Side-chain replacements in a nanobody against an SKP1-like protein

The target is an SKP1-like protein from the grass family, Poaceae: MAADKKEVADDTILLISSDGEHFNVPSAAASLSQLVSNMIENDCTTNGVPLPNVASKVLAKVIEYCVKHAAAAEDEEKELKSFDAEFMIDVDKNMLYGLLLASNFLNIKSLLDLCCQHTANLIKGKSPEQIRKEFGIKNDFTPEEEEIRKENTWAFE

The starting nanobody, numbered sequentially along its chain, is: QVQLQESGGGLVQAGGSLRLSCAASGHTRYIQSMGWFRQAPGKEREFVGAIDFPGGITSYADSVKDRFTISRDNAKNTVYLEMNNLKPEDTAVYYCAASDVSFIGERFEEFAKYWGQGTQVTVSS

Co-folded model of the target and the binder:
Amino acid sequence: MAADKKEVADDTILLISSDGEHFNVPSAAASLSQLVSNMIENDCTTNGVPLPNVASKVLAKVIEYCVKHAAAAEDEEKELKSFDAEFMIDVDKNMLYGLLLASNFLNIKSLLDLCCQHTANLIKGKSPEQIRKEFGIKNDFTPEEEEIRKENTWAFE
Amino acid sequence: QVQLQESGGGLVQAGGSLRLSCAASGHTRYIQSMGWFRQAPGKEREFVGAIDFPGGITSYADSVKDRFTISRDNAKNTVYLEMNNLKPEDTAVYYCAASDVSFIGERFEEFAKYWGQGTQVTVSS
Repeated sequence: MAADKKEVADDTILLISSDGEHFNVPSAAASLSQLVSNMIENDCTTNGVPLPNVASKVLAKVIEYCVKHAAAAEDEEKELKSFDAEFMIDVDKNMLYGLLLASNFLNIKSLLDLCCQHTANLIKGKSPEQIRKEFGIKNDFTPEEEEIRKENTWAFE
Repeated sequence: QVQLQESGGGLVQAGGSLRLSCAASGHTRYIQSMGWFRQAPGKEREFVGAIDFPGGITSYADSVKDRFTISRDNAKNTVYLEMNNLKPEDTAVYYCAASDVSFIGERFEEFAKYWGQGTQVTVSS
């Protein structure tokens, strides 16, 4: 009797980060993740969805993306592309790696594609001087150990 | 961009009440949570409380629990802080903050993206 039908009245999905933080996410946004979408279809989200390999800082960034993309109207395609560009501006290398791992684990293809394209564009779309200024890496040797210095920055010759 | 405007601050006697408002404007459709912070002279800014928009769940700092209530008016993109039984130690500049994620825990400041300019609340003894 009680198990023959799932009630889909809940508008939010609880996501739980690896460091234990709780995020109540609109169901439409959470459903951009094929992992979460599959769990919703199988009635596996009642007690929240633990994400043991996604820290709260990375998860917050993922949620920001998903909320914007789920809420965008069809006539906002240009604004959405502008959002994606701005979304990636404040993503440092550590966050980029976190987003790559999280989007792959959560199976959010559009975010994974965005992150991969951003990685490719970091080298191709910038001058040697711009890359050097932005990434703080040395031309001649391995990355330095001290705090980030924005000198002698270069990714390719 | 999102702009936040606080209002409703002022001078009140101890034991009194005050209601602060925070009106959001701009690209507010994507805001998922809003909260309140306060900063007294010479002290660090501290979390007061927050509300998540999808669930409507609220969270409060222990020092204001049971005295302060956060509510939201969806139609006006406005969040309120009702402050009751005010004490002199509640004297501070109160800031509204908003986030693109529905997080409301003590670490809310880490996820806050937009900030208002603040409104002064002074509680006289």

All structures and binding outcomes here are computed from modelled interfaces rather than measured.

Trial 1 makes the replacement F111T in the starting nanobody, our baseline. F111, in CDR3, lies against the target's strand residue F23 and helix residues S56 and A60. The F111T variant is predicted to be a much weaker binder than the baseline, and it cannot be placed reliably on the target. Threonine is probably too small and polar to cover the surface that the phenyl ring covers.

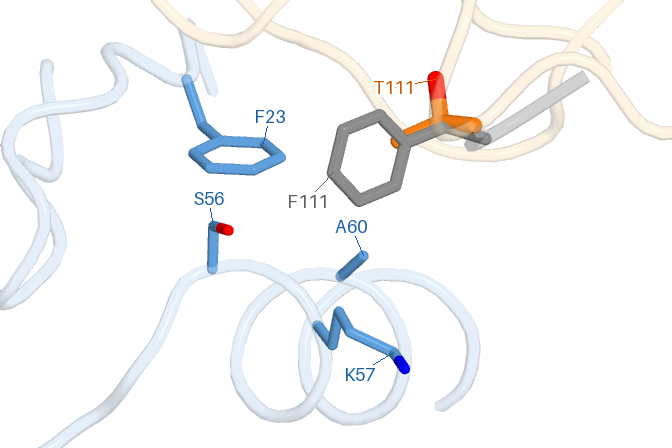
F111T laid onto the baseline pose near target F23, S56, K57 and A60, with the old side chain gray, the new one orange and target residues blue. Here and below, any dashes link polar atoms that lie close in one sampled model; a bond that most other predictions lack is treated as absent in the text.

Trial 2 combines S102T and F111N. In CDR3, S102 touches target N24 and hydrogen-bonds to its backbone, while F111 covers F23, S56 and A60. The predicted verdict is greatly reduced binding, with no dependable pose. Losing the ring at 111 may be explanation enough, so we learn little about threonine at 102.

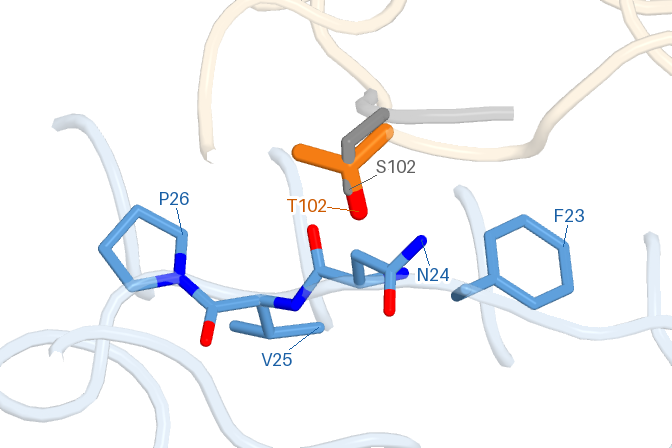
S102T laid onto the baseline pose near target F23, N24, V25 and P26.

Trial 3 pairs S102A with F103T. S102 bonds to the backbone of target N24, and its neighbor F103 rests on target E21 and F23. With these replacements, the modelled association seems to hold. A102 touches N24 and bonds to it backbone to backbone, while T103 hydrogen-bonds to E21 and still meets F23. In this combination, neither the serine hydroxyl nor the ring at 103 appears essential.

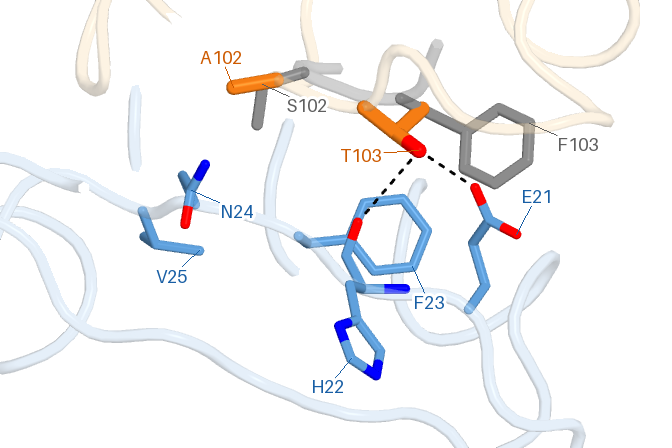
S102A and F103T beside the target stretch from E21 to V25.

Trial 4 takes S102A alone, removing the hydroxyl from the residue that faces target N24. This variant is predicted to bind about as well as the baseline. A102 again touches N24 and forms a main-chain hydrogen bond with it. Such a bond needs no side-chain donor, which may be why alanine serves here. The baseline remains the starting sequence.

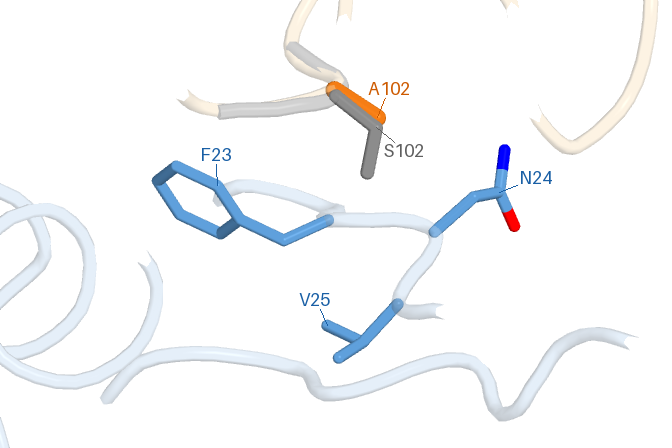
S102A beside target F23, N24 and V25.

Trial 5 is I104S, at a CDR3 position with no consistent target contact. The predicted verdict is improved binding. S104 has no consistent contact either, and elsewhere binder Q32 loses its contact with P26, D52 its hydrogen bond to N24, and S102 its packing against N24. The contacts do not explain the gain, although a small polar residue might suit the loop better than an unengaged hydrophobic one. I104S joins the baseline.

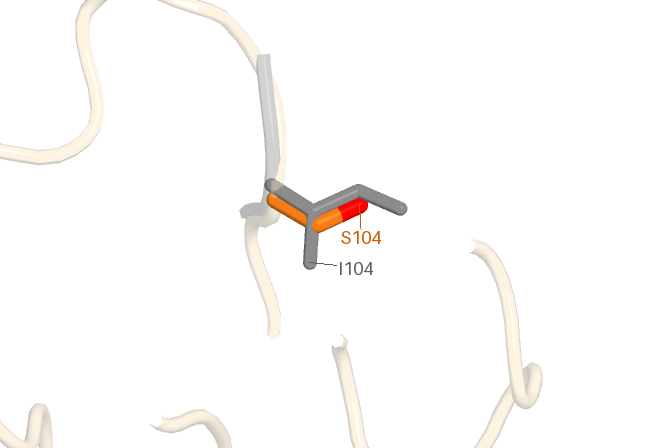
I104S, with no target residue near enough to be drawn.

Trial 6 combines S102N and E110M in CDR3. S102 now hydrogen-bonds to the backbone of target N24, including through its own main chain, and E110 only grazes target K57. The modelled association seems to deteriorate sharply, and the pose becomes uncertain. Asparagine may crowd the close approach to the strand, and methionine removes a negative charge near a lysine. We cannot separate the two effects.

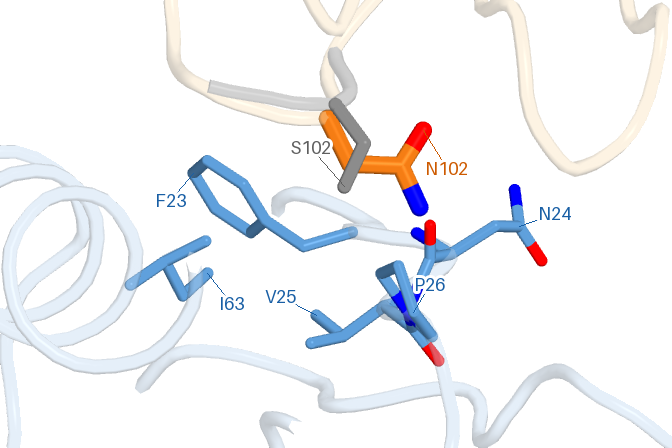
S102N laid onto the baseline pose near target F23 to P26 and I63.

Trial 7 makes F103Y and F111E. Both original rings touch target F23, with F103 also reaching E21, and F111 reaching S56 and A60. The variant is predicted to bind far more weakly than the baseline and has no trustworthy pose. A carboxylate is a poor match for F23 and A60, and the result agrees with the other polar replacements at 111. The tyrosine cannot be judged separately.

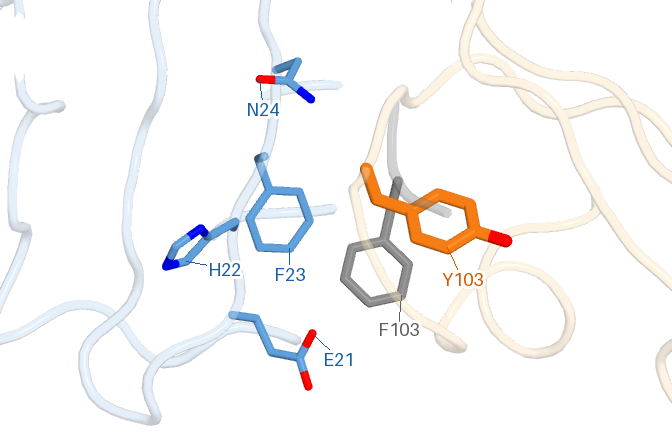
F103Y beside target E21, H22, F23 and N24.

Trial 8 pairs Q32I with F103L. Q32, in CDR1, touches V67 on a target helix, and F103 lies against target E21 and F23. The computed verdict is greatly reduced binding, without a reliable pose. Isoleucine might look a natural partner for valine, but its branching near the backbone could disturb CDR1. Leucine could also fit poorly at 103, and the pair leaves the cause open.

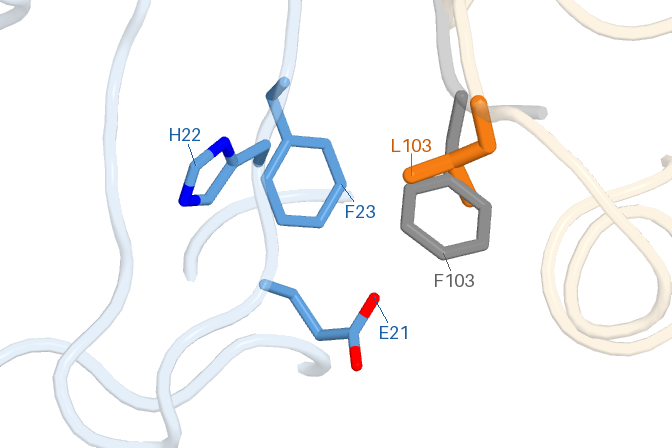
F103L beside target E21, H22 and F23.

Trial 9 combines Q32N and A112V. Q32 reaches target V67, while A112 in CDR3 has no lasting target contact. The predicted association seems to deteriorate greatly. The pose shifts, N32 only brushes P26 and V67, and V112 stays unengaged. Binder D52 gains a hydrogen bond to N24, and D100 presses against the like-charged target E64. The shorter amide may lack the necessary reach, or valine may distort CDR3.

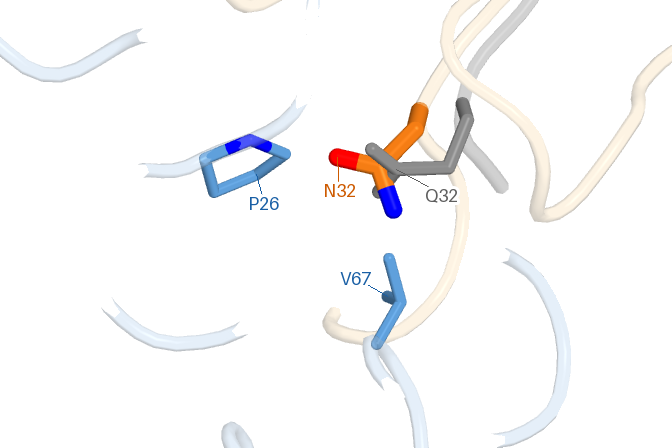
Q32N beside target P26 and V67.

Trial 10 is F103P, replacing the ring that rests on target E21 and F23. The variant is predicted to be essentially no different from the baseline in binding. P103 touches both residues in a shifted pose. Binder D52 and S102 gain contact with N24, D52 with a hydrogen bond, while S102 loses a bond to the N24 backbone. These changes may offset one another, and the baseline still carries only I104S.

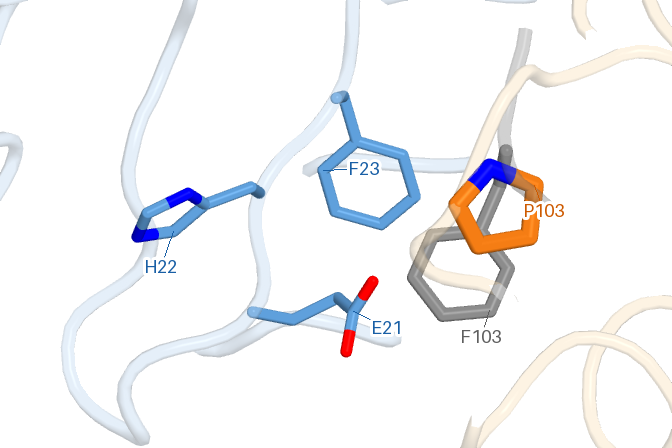
F103P beside target E21, H22 and F23.

Trial 11 is R107E. In CDR3, R107 forms salt bridges with target D19 and E21, lies along E21 and hydrogen-bonds to S56. The predicted verdict is greatly reduced binding, and no convincing pose emerges. The likely reason is electrostatic: a negative charge now faces the two carboxylates that arginine paired with.

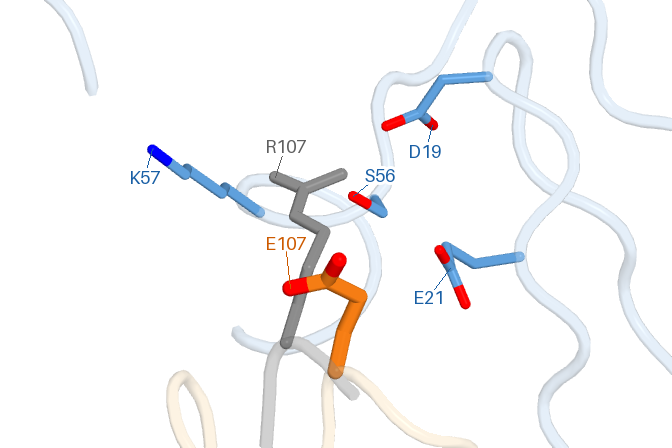
R107E beside target D19, E21, S56 and K57.

Trial 12 makes Y30D and V101E. Y30, in CDR1, lies against target K68 and A71, and V101, in CDR3, sits among target F23, A60 and I63. The modelled association seems to deteriorate severely, leaving the pose unresolved. Burying glutamate in that nonpolar patch is probably costly, and aspartate lacks tyrosine's broad surface. Either or both could be responsible.

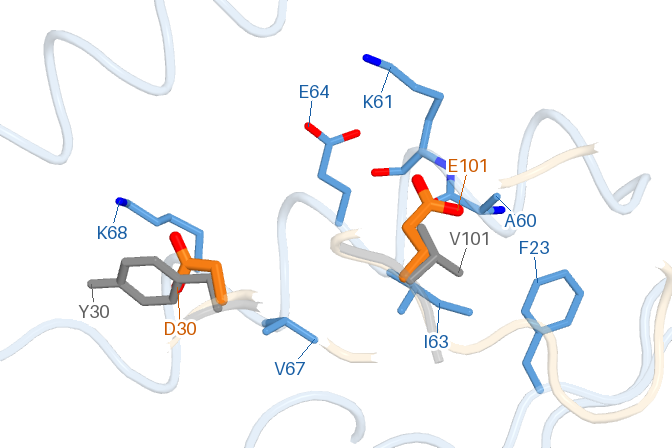
V101E and Y30D laid onto the baseline pose near target F23, A60, I63, E64, V67 and K68.

Trial 13 returns to S102A, now with S104 present. The serine at 102 hydrogen-bonds to the backbone of target N24. This variant is predicted to be a much weaker binder than the baseline. Yet A102 keeps the main-chain bond and touches N24, binder Y30 gains a hydrogen bond to K68, and D52 touches and bonds to N24. The contacts do not account for the loss. Comparison with trial 4 suggests that a replacement's effect can depend on its neighbors.

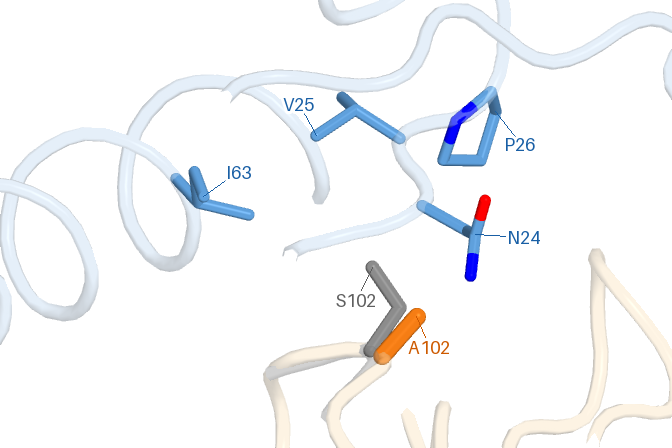
S102A beside target N24, V25, P26 and I63.

Trial 14 combines P54Y and G55N in CDR2. P54 rests on target P26, and G55 lightly touches target T12 and N24. The computed verdict is greatly reduced binding, with no secure placement on the target. Proline and glycine both have unusual backbone preferences, so replacing them may reshape the turn. The added bulk may also be hard to accommodate.

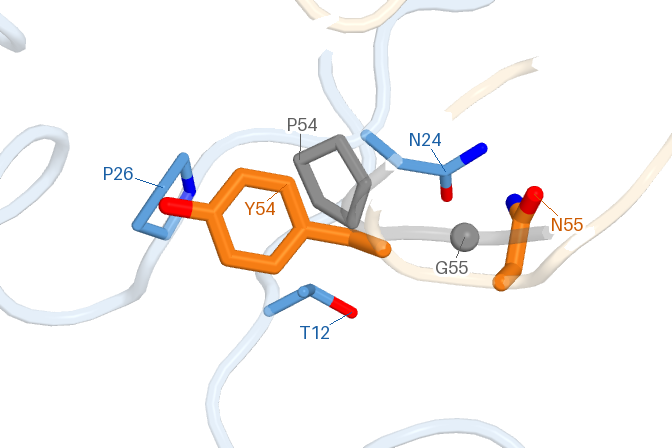
P54Y and G55N beside target T12, N24 and P26.

Trial 15 is D52Y, at a CDR2 residue that only skims target N24 in the baseline. With D52Y, the predicted association seems to deteriorate sharply, and the pose is unreliable. A large ring may not fit here, or the aspartate may help to shape its own loop. A faint contact need not mark a position as free to change.

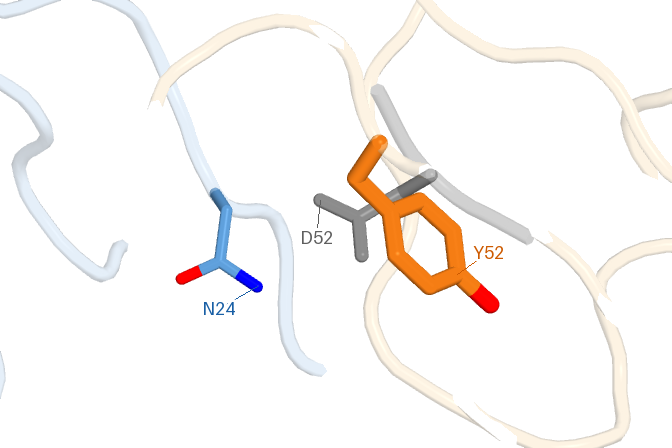
D52Y beside target N24.

Trial 16 brings together S102A and F103P. S102 bonds to the backbone of target N24, and F103 rests on target E21 and F23. The variant is predicted to be a stronger binder than the baseline. A102 touches N24 and keeps the main-chain bond, and P103 retains both contacts. Binder Y30 gains contact with V67, Q32 regains P26, and D52 hydrogen-bonds to N24.

Separately on this baseline, S102A was strongly unfavorable and F103P neutral, so the gain belongs to the pair. Proline may restrain the loop in a shape that suits alanine. Both replacements join I104S in the baseline.

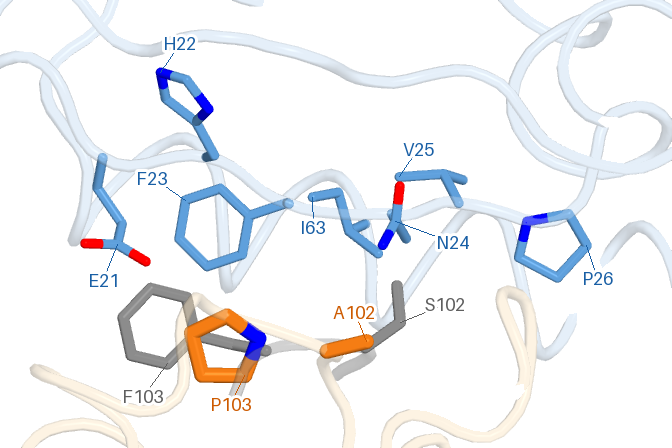
S102A and F103P beside target E21 to P26 and I63.

Trial 17 pairs P54R with I57E in CDR2. P54 now touches target T12, N24 and P26, while I57 just brushes N24. The predicted verdict is greatly reduced binding. R54 keeps T12 and N24 but loses P26, and E57 has no consistent contact. Binder Q32 also loses P26, and D52 and A102 no longer lie against N24. Proline may help seat this side of the interface, though both trials that replace it include another change.

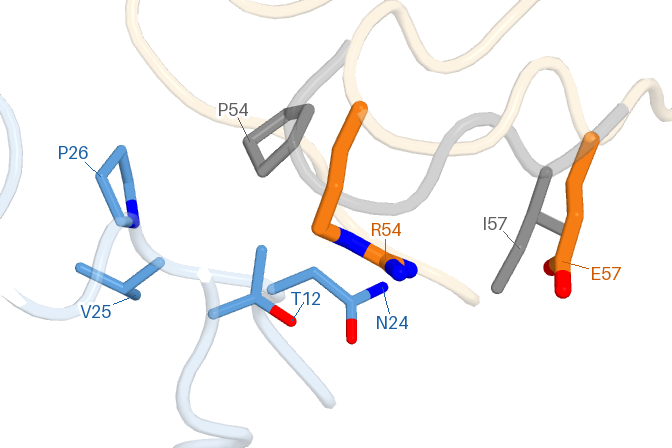
P54R and I57E beside target T12, N24, V25 and P26.

The best design comes from trial 16 and carries S102A, F103P and I104S. It has a confidently modelled interface and is predicted to bind far better than the start. Its sequence is: QVQLQESGGGLVQAGGSLRLSCAASGHTRYIQSMGWFRQAPGKEREFVGAIDFPGGITSYADSVKDRFTISRDNAKNTVYLEMNNLKPEDTAVYYCAASDVAPSGERFEEFAKYWGQGTQVTVSS

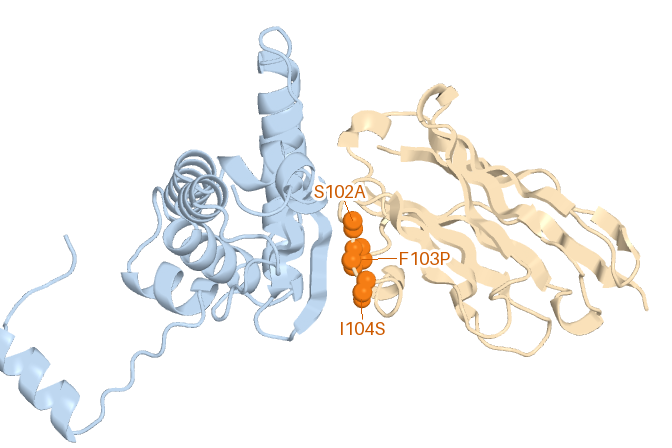
The final complex, with the target pale blue, the binder pale orange and the side chains that differ from the start as orange spheres.

The predictions favor a binder whose CDR3 follows the target strand from E21 to N24 and covers the nonpolar surface beside it. Binder V101 meets F23, A60 and I63, and F111 meets F23, S56, K57 and A60. Both appear to need hydrophobic side chains, with the firmer evidence for the ring at 111. Along the strand, compact A102, P103 and S104 are favored as a set. A102 bonds to the N24 backbone and P103 rests on E21 and F23, while in this design S104 hydrogen-bonds to E21 and to the H22 backbone.

Around this center, the predictions favor a positive residue at binder position 107, facing target D19 and E21. The model also pairs binder R29 with target E76, E110 with K57, and K113 with E64, although none of these salt bridges was tested alone. In CDR1, Y30 and Q32 cover the helix around target V67, and in CDR2, the compact D52 and P54 sit against N24, with P54 also reaching T12 and P26.

The predictions argue against small or polar residues at 111, a negative charge at 107 and a bulky ring at 52. Less certainly, since the evidence comes from paired replacements, they discourage charge at 101, residues larger than serine at 102, and changes to Y30, Q32 or P54. They favor alanine at 102 alongside S104 only when proline sits between them.